The surface that this binder covers on its target, a [ribosomal protein bS18]-alanine N-acetyltransferase from a Syntrophaceae bacterium, is a stretch of β-sheet bordered by a helix and several loops. It mixes exposed hydrophobic side chains with charged ones, many of them glutamates. The binder is a 70-residue miniprotein.

Target sequence: MIMDDIDEIVSIENSSFPSPWSRDIFMRELQIPVSRSLVAKKHKNRNKEIAGYVIYWIIAEEVQVHKVAVKKEVRNSGVATELIGEMLRLSLQEGARVCTLEVGHSNEIAKKLYEKFGFVITEVRKGYYQESGDDALIMCVDLKS

Starting binder sequence: NDLREYVRQLVRIAERLARRLAERGKTFRVRKRYDDDGNLRAFSLEADDFVIIIEVDDDGDEFEFEVRPA

Predicted starting complex, target first:
């Protein structure tokens, strides 16, 4: 993710979540030295368009996933699988040993995706999402080779 | 509003990192400051090789964030 990507990413964010991150939050993430981000692009006519993104930190040999989103029009086309798989591969190369993420209890599609990568639920945080009242599942996977 | 949720997410992530440091027998220090209404205004995690500092202004409209080598 680079500065030129931000407006397109914000557009996807606004259409994907009931409480989207603002442009300012994405810009702040670009300034965080431990923050990493991946952008998936798809050809559309003569241009490449952003299909999805993942934002994560690598610190103390751990990956902490902040945000994963896929453009509604291309969901179920493998974009999220590609983003998560590449994130895990690159993080292992950087020396990470574990990846942790938070997912809404009601988000069955995301839970099943993470389970395919070997994530398991390690904690439940009740009422974590104040806007929806949904619980958060903390899921972890070991990256040990 | 989204800023407050983002800060809560960052603090929770930092607290999870602190638990992992403790499990590995590493040294670290966590400090928190709350206002009179119970809102978090400052957080720090100081570890051997990194520091996380989060400060929220008095109105809760802005925050300062730093992650750096110790």

All structures here are computed, and each outcome comes from assessing the predicted interface rather than from an experiment.

The binder's first helix lies across the site, with Y6 against target W21 and I25, L10 against target W57, and L17 against target I59. Its arginines R12, R16, R19 and R20 pair with target glutamates, while strands 3 and 4 add mostly hydrophobic contacts. Each mutant is compared with the working design, the best sequence up to that point.

N1R+Q9A+L17K is predicted to impair binding. In the starting design, Q9 hydrogen-bonds to the backbone of target H66, and L17 rests against target I59 and E62. The mutant cannot be placed reliably on the target, so its contacts are unknown. Losing that bond or bringing a charge beside I59 could each be costly, but the substitutions cannot be separated.

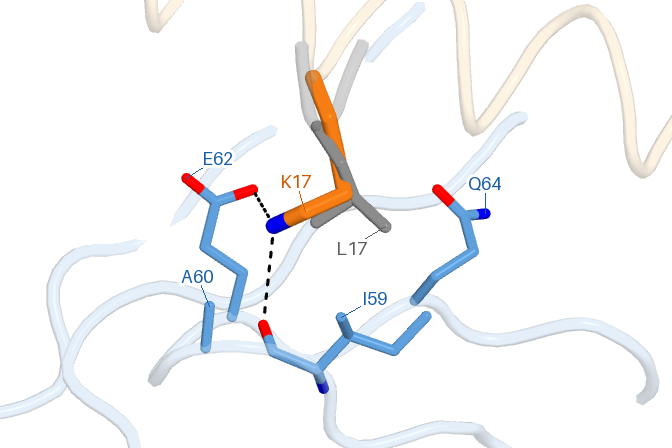
L17K near target I59, E62 and Q64, with the old side chain in gray, the new one in orange and target residues in blue. Dashes in these pictures mark polar contacts in a single prediction; the text goes by what most predictions agree on, which may be fewer bonds.

D2Y+R16I+I52L is predicted to be neutral. Position 2 gives up its hydrogen bonds to target S22. Position 16 trades a salt bridge with target E102 and a hydrogen bond to target Q64 for packing against target E102 and I138. New contacts, including binder Q9 with target W21, may offset the losses. The starting sequence remains the working design.

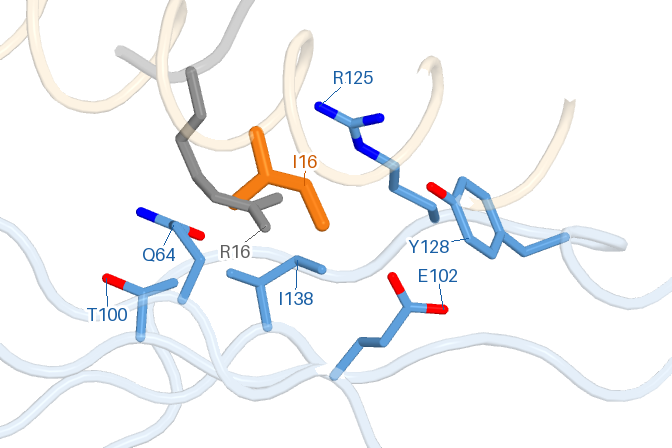
R16I among target Q64, T100, E102 and I138.

L10K comes out ahead in the prediction. The leucine simply lies against target W57. The lysine keeps that contact, forms a salt bridge with target E29, and both packs and hydrogen-bonds with target H66. Its methylene groups probably stand in for the leucine while its amine reaches the polar groups beyond. K10 is carried forward.

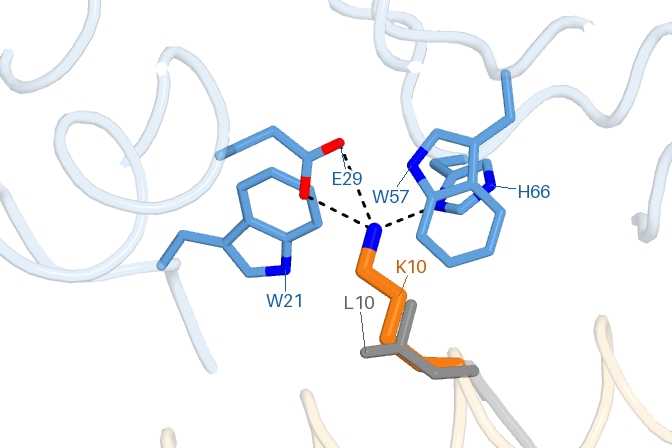
L10K beside target W21, E29, W57 and H66.

E5L+R12Q+I52A is less likely to bind, by the model. Q12 retains the arginine's hydrogen bond and packing with target Y128, but without a charge it cannot form the salt bridge to target E102. A52 no longer reaches target I59, and L5 only grazes the surface. Either loss could explain the result, and the mutant is set aside.

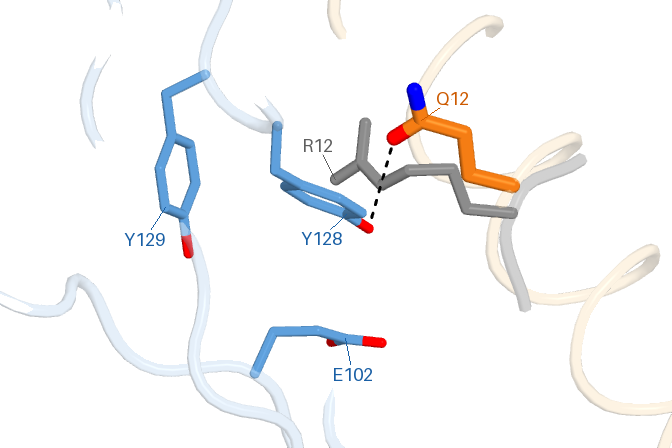
R12Q with target E102, Y128 and Y129.

R12L+L17V is predicted to be deleterious. L12 still leans on target Y128, but loses the hydrogen bond to it and the salt bridge to target E102. The shorter V17 makes only glancing contact where leucine fits against target I59, E62 and Q64. Polar pairing and packing are reduced together, so neither takes the blame alone.

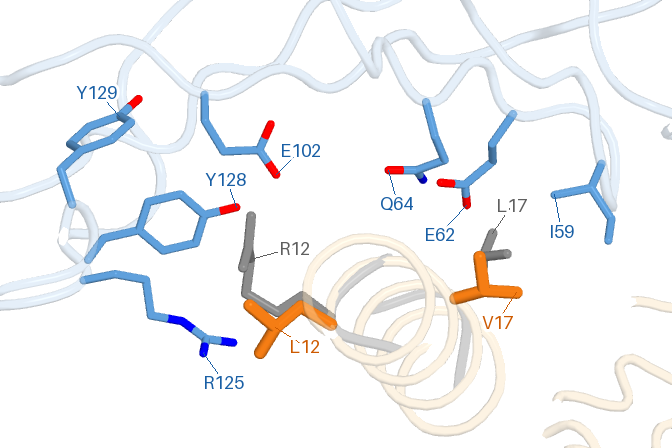
R12L and L17V with target I59, E62, Q64, E102 and Y128.

E5R+V67E leaves predicted binding about where it is. R5 packs against target S19 and pairs with target E131, whereas E67 loses the valine's hold on target V34. The salt bridge from binder E62 to target R28 also disappears. Gains and losses may cancel, and neither substitution is kept.

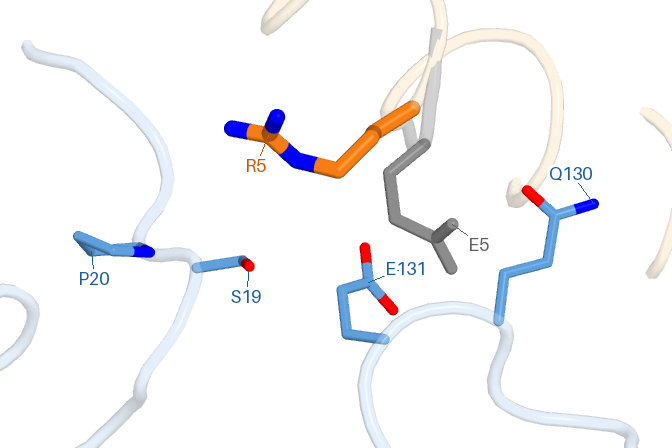
E5R near target S19, P20, Q130 and E131.

Y6G+I13W+F63Q falls far behind in the prediction. In the working design, Y6 covers target W21 and I25 and hydrogen-bonds to target E29, I13 sits against target Q64 and H66, and F63 lies along target R28. No dependable complex emerges for the mutant. Plausibly, removing two aromatic rings, putting glycine in a helix and crowding position 13 together undo the fit.

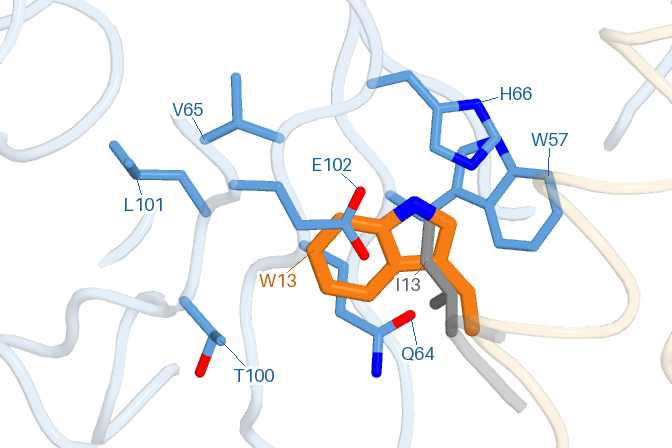
I13W among target W57, Q64, H66, T100 and E102.

F65I+P69L is predicted to improve binding. I65 keeps the phenylalanine's contact with target I32 but not with target W57, while L69 reaches target V34 from a position that had no lasting contact. Leucine may help by extending the hydrophobic edge of strand 4, and it generally suits a strand better than proline, although neither substitution is tested alone. Both enter the working design.

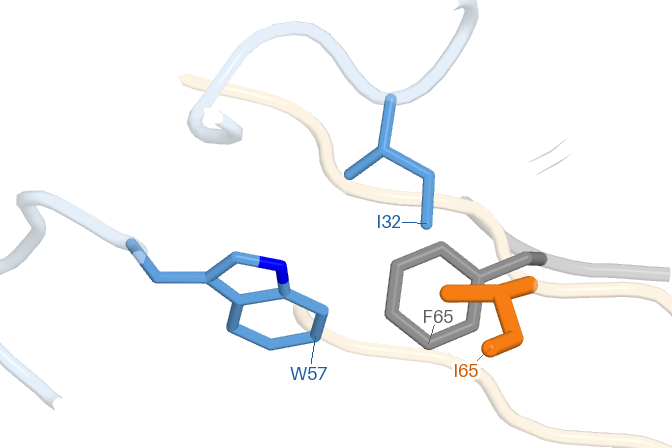
F65I next to target I32 and W57.

For D2P+I52L+F63Y, the predicted effect is neutral. P2 loses the aspartate's hydrogen bonds to target S22, and position 52 shifts from target I59 to W57. Y63 reproduces the phenylalanine's contacts with target I25 and R28. As with the mutant containing D2Y, the bonds to S22 appear dispensable or readily compensated. The working design is unchanged.

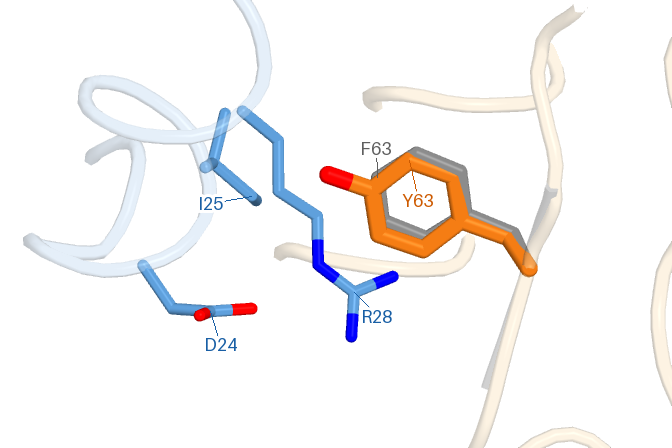
F63Y alongside target D24, I25 and R28.

L17A is predicted to be harmful. Leucine spans target I59, E62 and Q64, but alanine reaches only I59. Binder I13 and R16 pick up contacts nearby, while binder R24 loses a salt bridge to target E62. This single substitution suggests that position 17 needs leucine's bulk, a reading consistent with the mutant containing L17V.

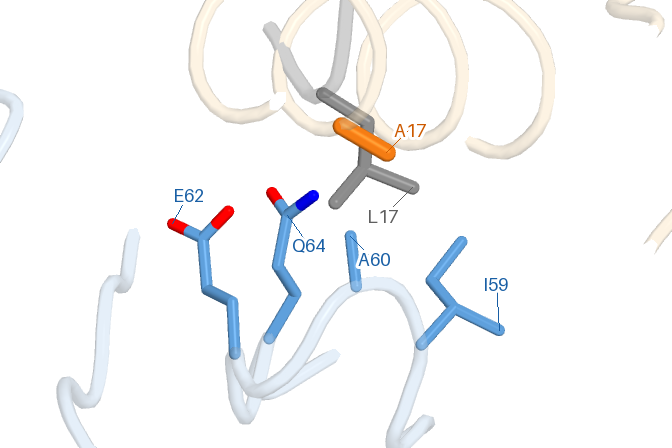
L17A facing target I59, A60, E62 and Q64.

D61E is predicted to be harmless, though no help. Neither aspartate nor glutamate in this binder loop makes sustained contact with the target, and the charge is the same. The substitution is not retained.

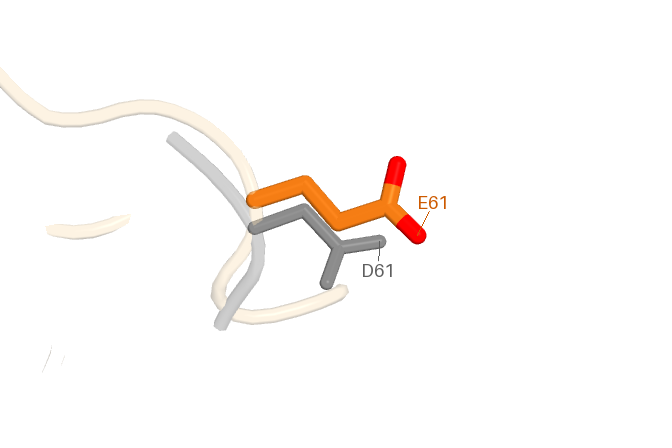
D61E in the binder, with no target residue near enough to show.

I52L on its own comes out level in the prediction. The side chain again moves from target I59 to W57, and binder R24 gains a salt bridge to target E61. One hydrophobic contact seems about as useful as the other, and I52 stays.

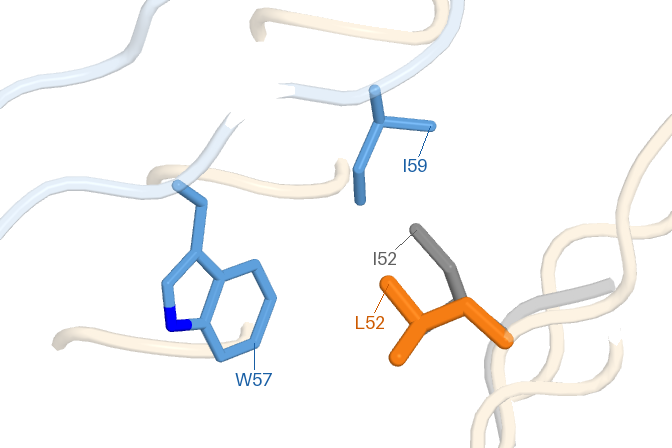
I52L beside target W57 and I59.

L3V+F63Y+E64S is more likely to bind, by the model. V3 brushes target I25 as the leucine does, and position 64 still has no persistent partner. Y63 preserves the packing against target I25 and R28 and the backbone hydrogen bond to R28. Binder I65 gains contact with target W57, but the contacts at the substituted positions do not explain the improvement. All three substitutions are carried forward.

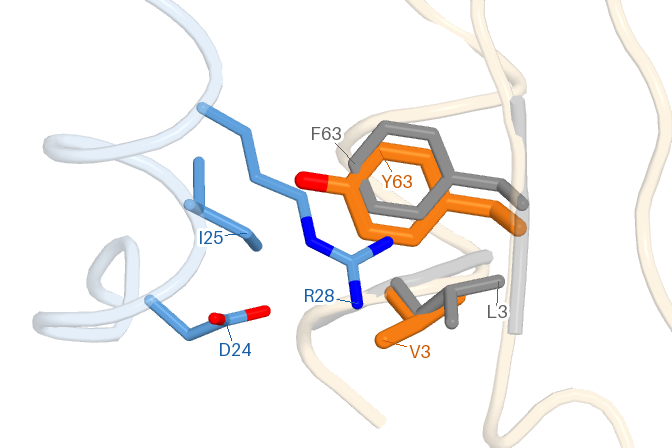
F63Y and L3V near target D24, I25 and R28.

L21A+I52L comes out behind in the prediction. L52 makes its familiar move from target I59 to W57, and binder V67 loses contact with target I32. Position 21 has no stable contact with the target before or after. Because I52L alone is neutral in the previous working design, suspicion falls on L21A, which may remove support within the binder's own fold.

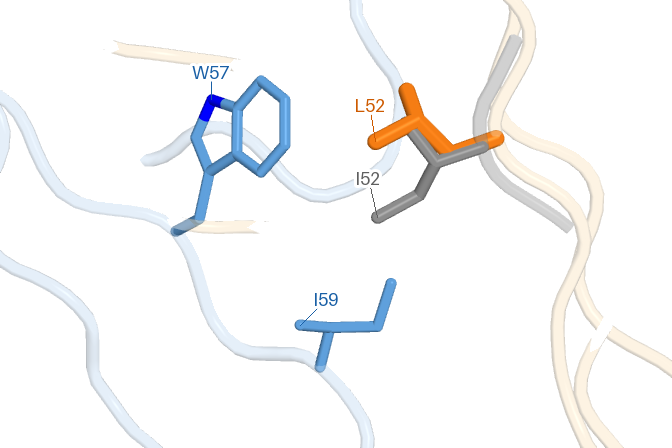
I52L with target W57 and I59.

L21A+V56L is predicted to impair binding. Neither position engages the target in either form, yet binder I65 slips away from target W57. An indirect change in the binder's packing would fit both mutants containing L21A, though V56L may contribute here. The working design keeps L21 and V56.

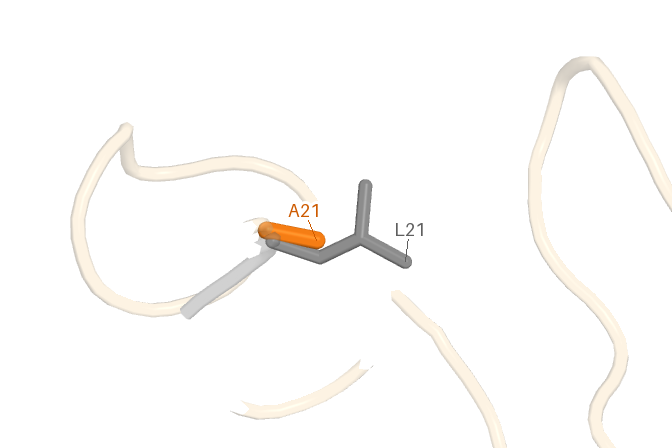
L21A in the binder's first helix, with no target residue within drawing distance.

V3M+K10D+E62R is predicted to be strongly deleterious. D10 still touches target W57, but it loses target H66 and sets a negative charge beside target E29, the lysine's former partner. At binder position 62, arginine forfeits the salt bridge to target R28. M3 gains packing against target I25, evidently too little to compensate. The charge reversal at position 10 is a likely contributor, given the L10K result, but it is not isolated.

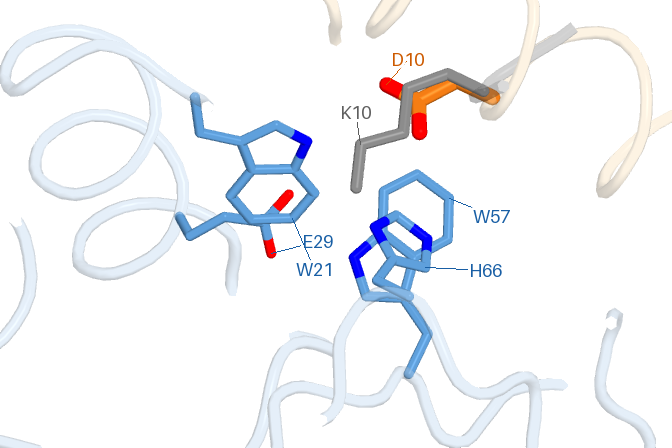
K10D beside target W21, E29, W57 and H66.

The best design overall is L3V+L10K+F63Y+E64S+F65I+P69L. It comes out far ahead of the start in the prediction, and its interface is modelled with confidence.

Final binder sequence: NDVREYVRQKVRIAERLARRLAERGKTFRVRKRYDDDGNLRAFSLEADDFVIIIEVDDDGDEYSIEVRLA

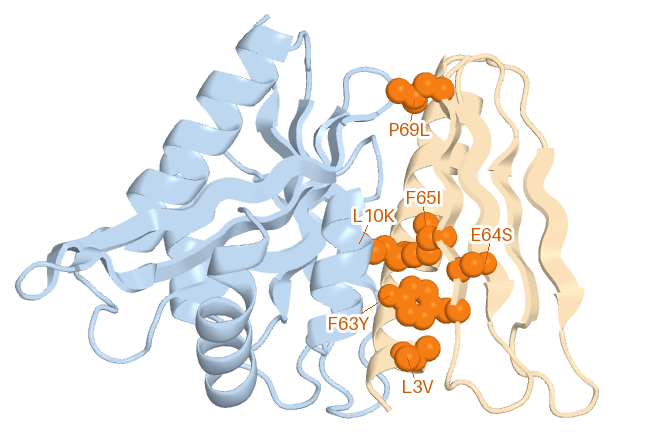
The whole final complex, with the target in pale blue, the binder in pale orange and side chains that differ from the start as orange spheres.

Against this target, the predictions favor a helix that combines close packing with positive charge. The clearest preferences are lysine at binder position 10, lying across target W57 to reach target E29 and H66, and leucine at position 17, filling the space by target I59. Binder Y6 and I13 supply further packing, and R12 pairs with target E102, although these are tested only in combinations. Some polar contacts appear negotiable, since mutants replacing binder D2 or R16 can come out level.

On the binder's strands, the predictions favor isoleucine or leucine at position 52, an aromatic ring at 63 against target I25 and R28, and aliphatic side chains at 65, 67 and 69 over target I32, V34 and W57. They disfavor shrinking binder L17 and, less conclusively, placing an acid at position 10, removing the charge of R12, stripping the rings at 6 and 63 while enlarging 13, or trimming I52 or L21 to alanine, even though L21 lies outside the contact surface.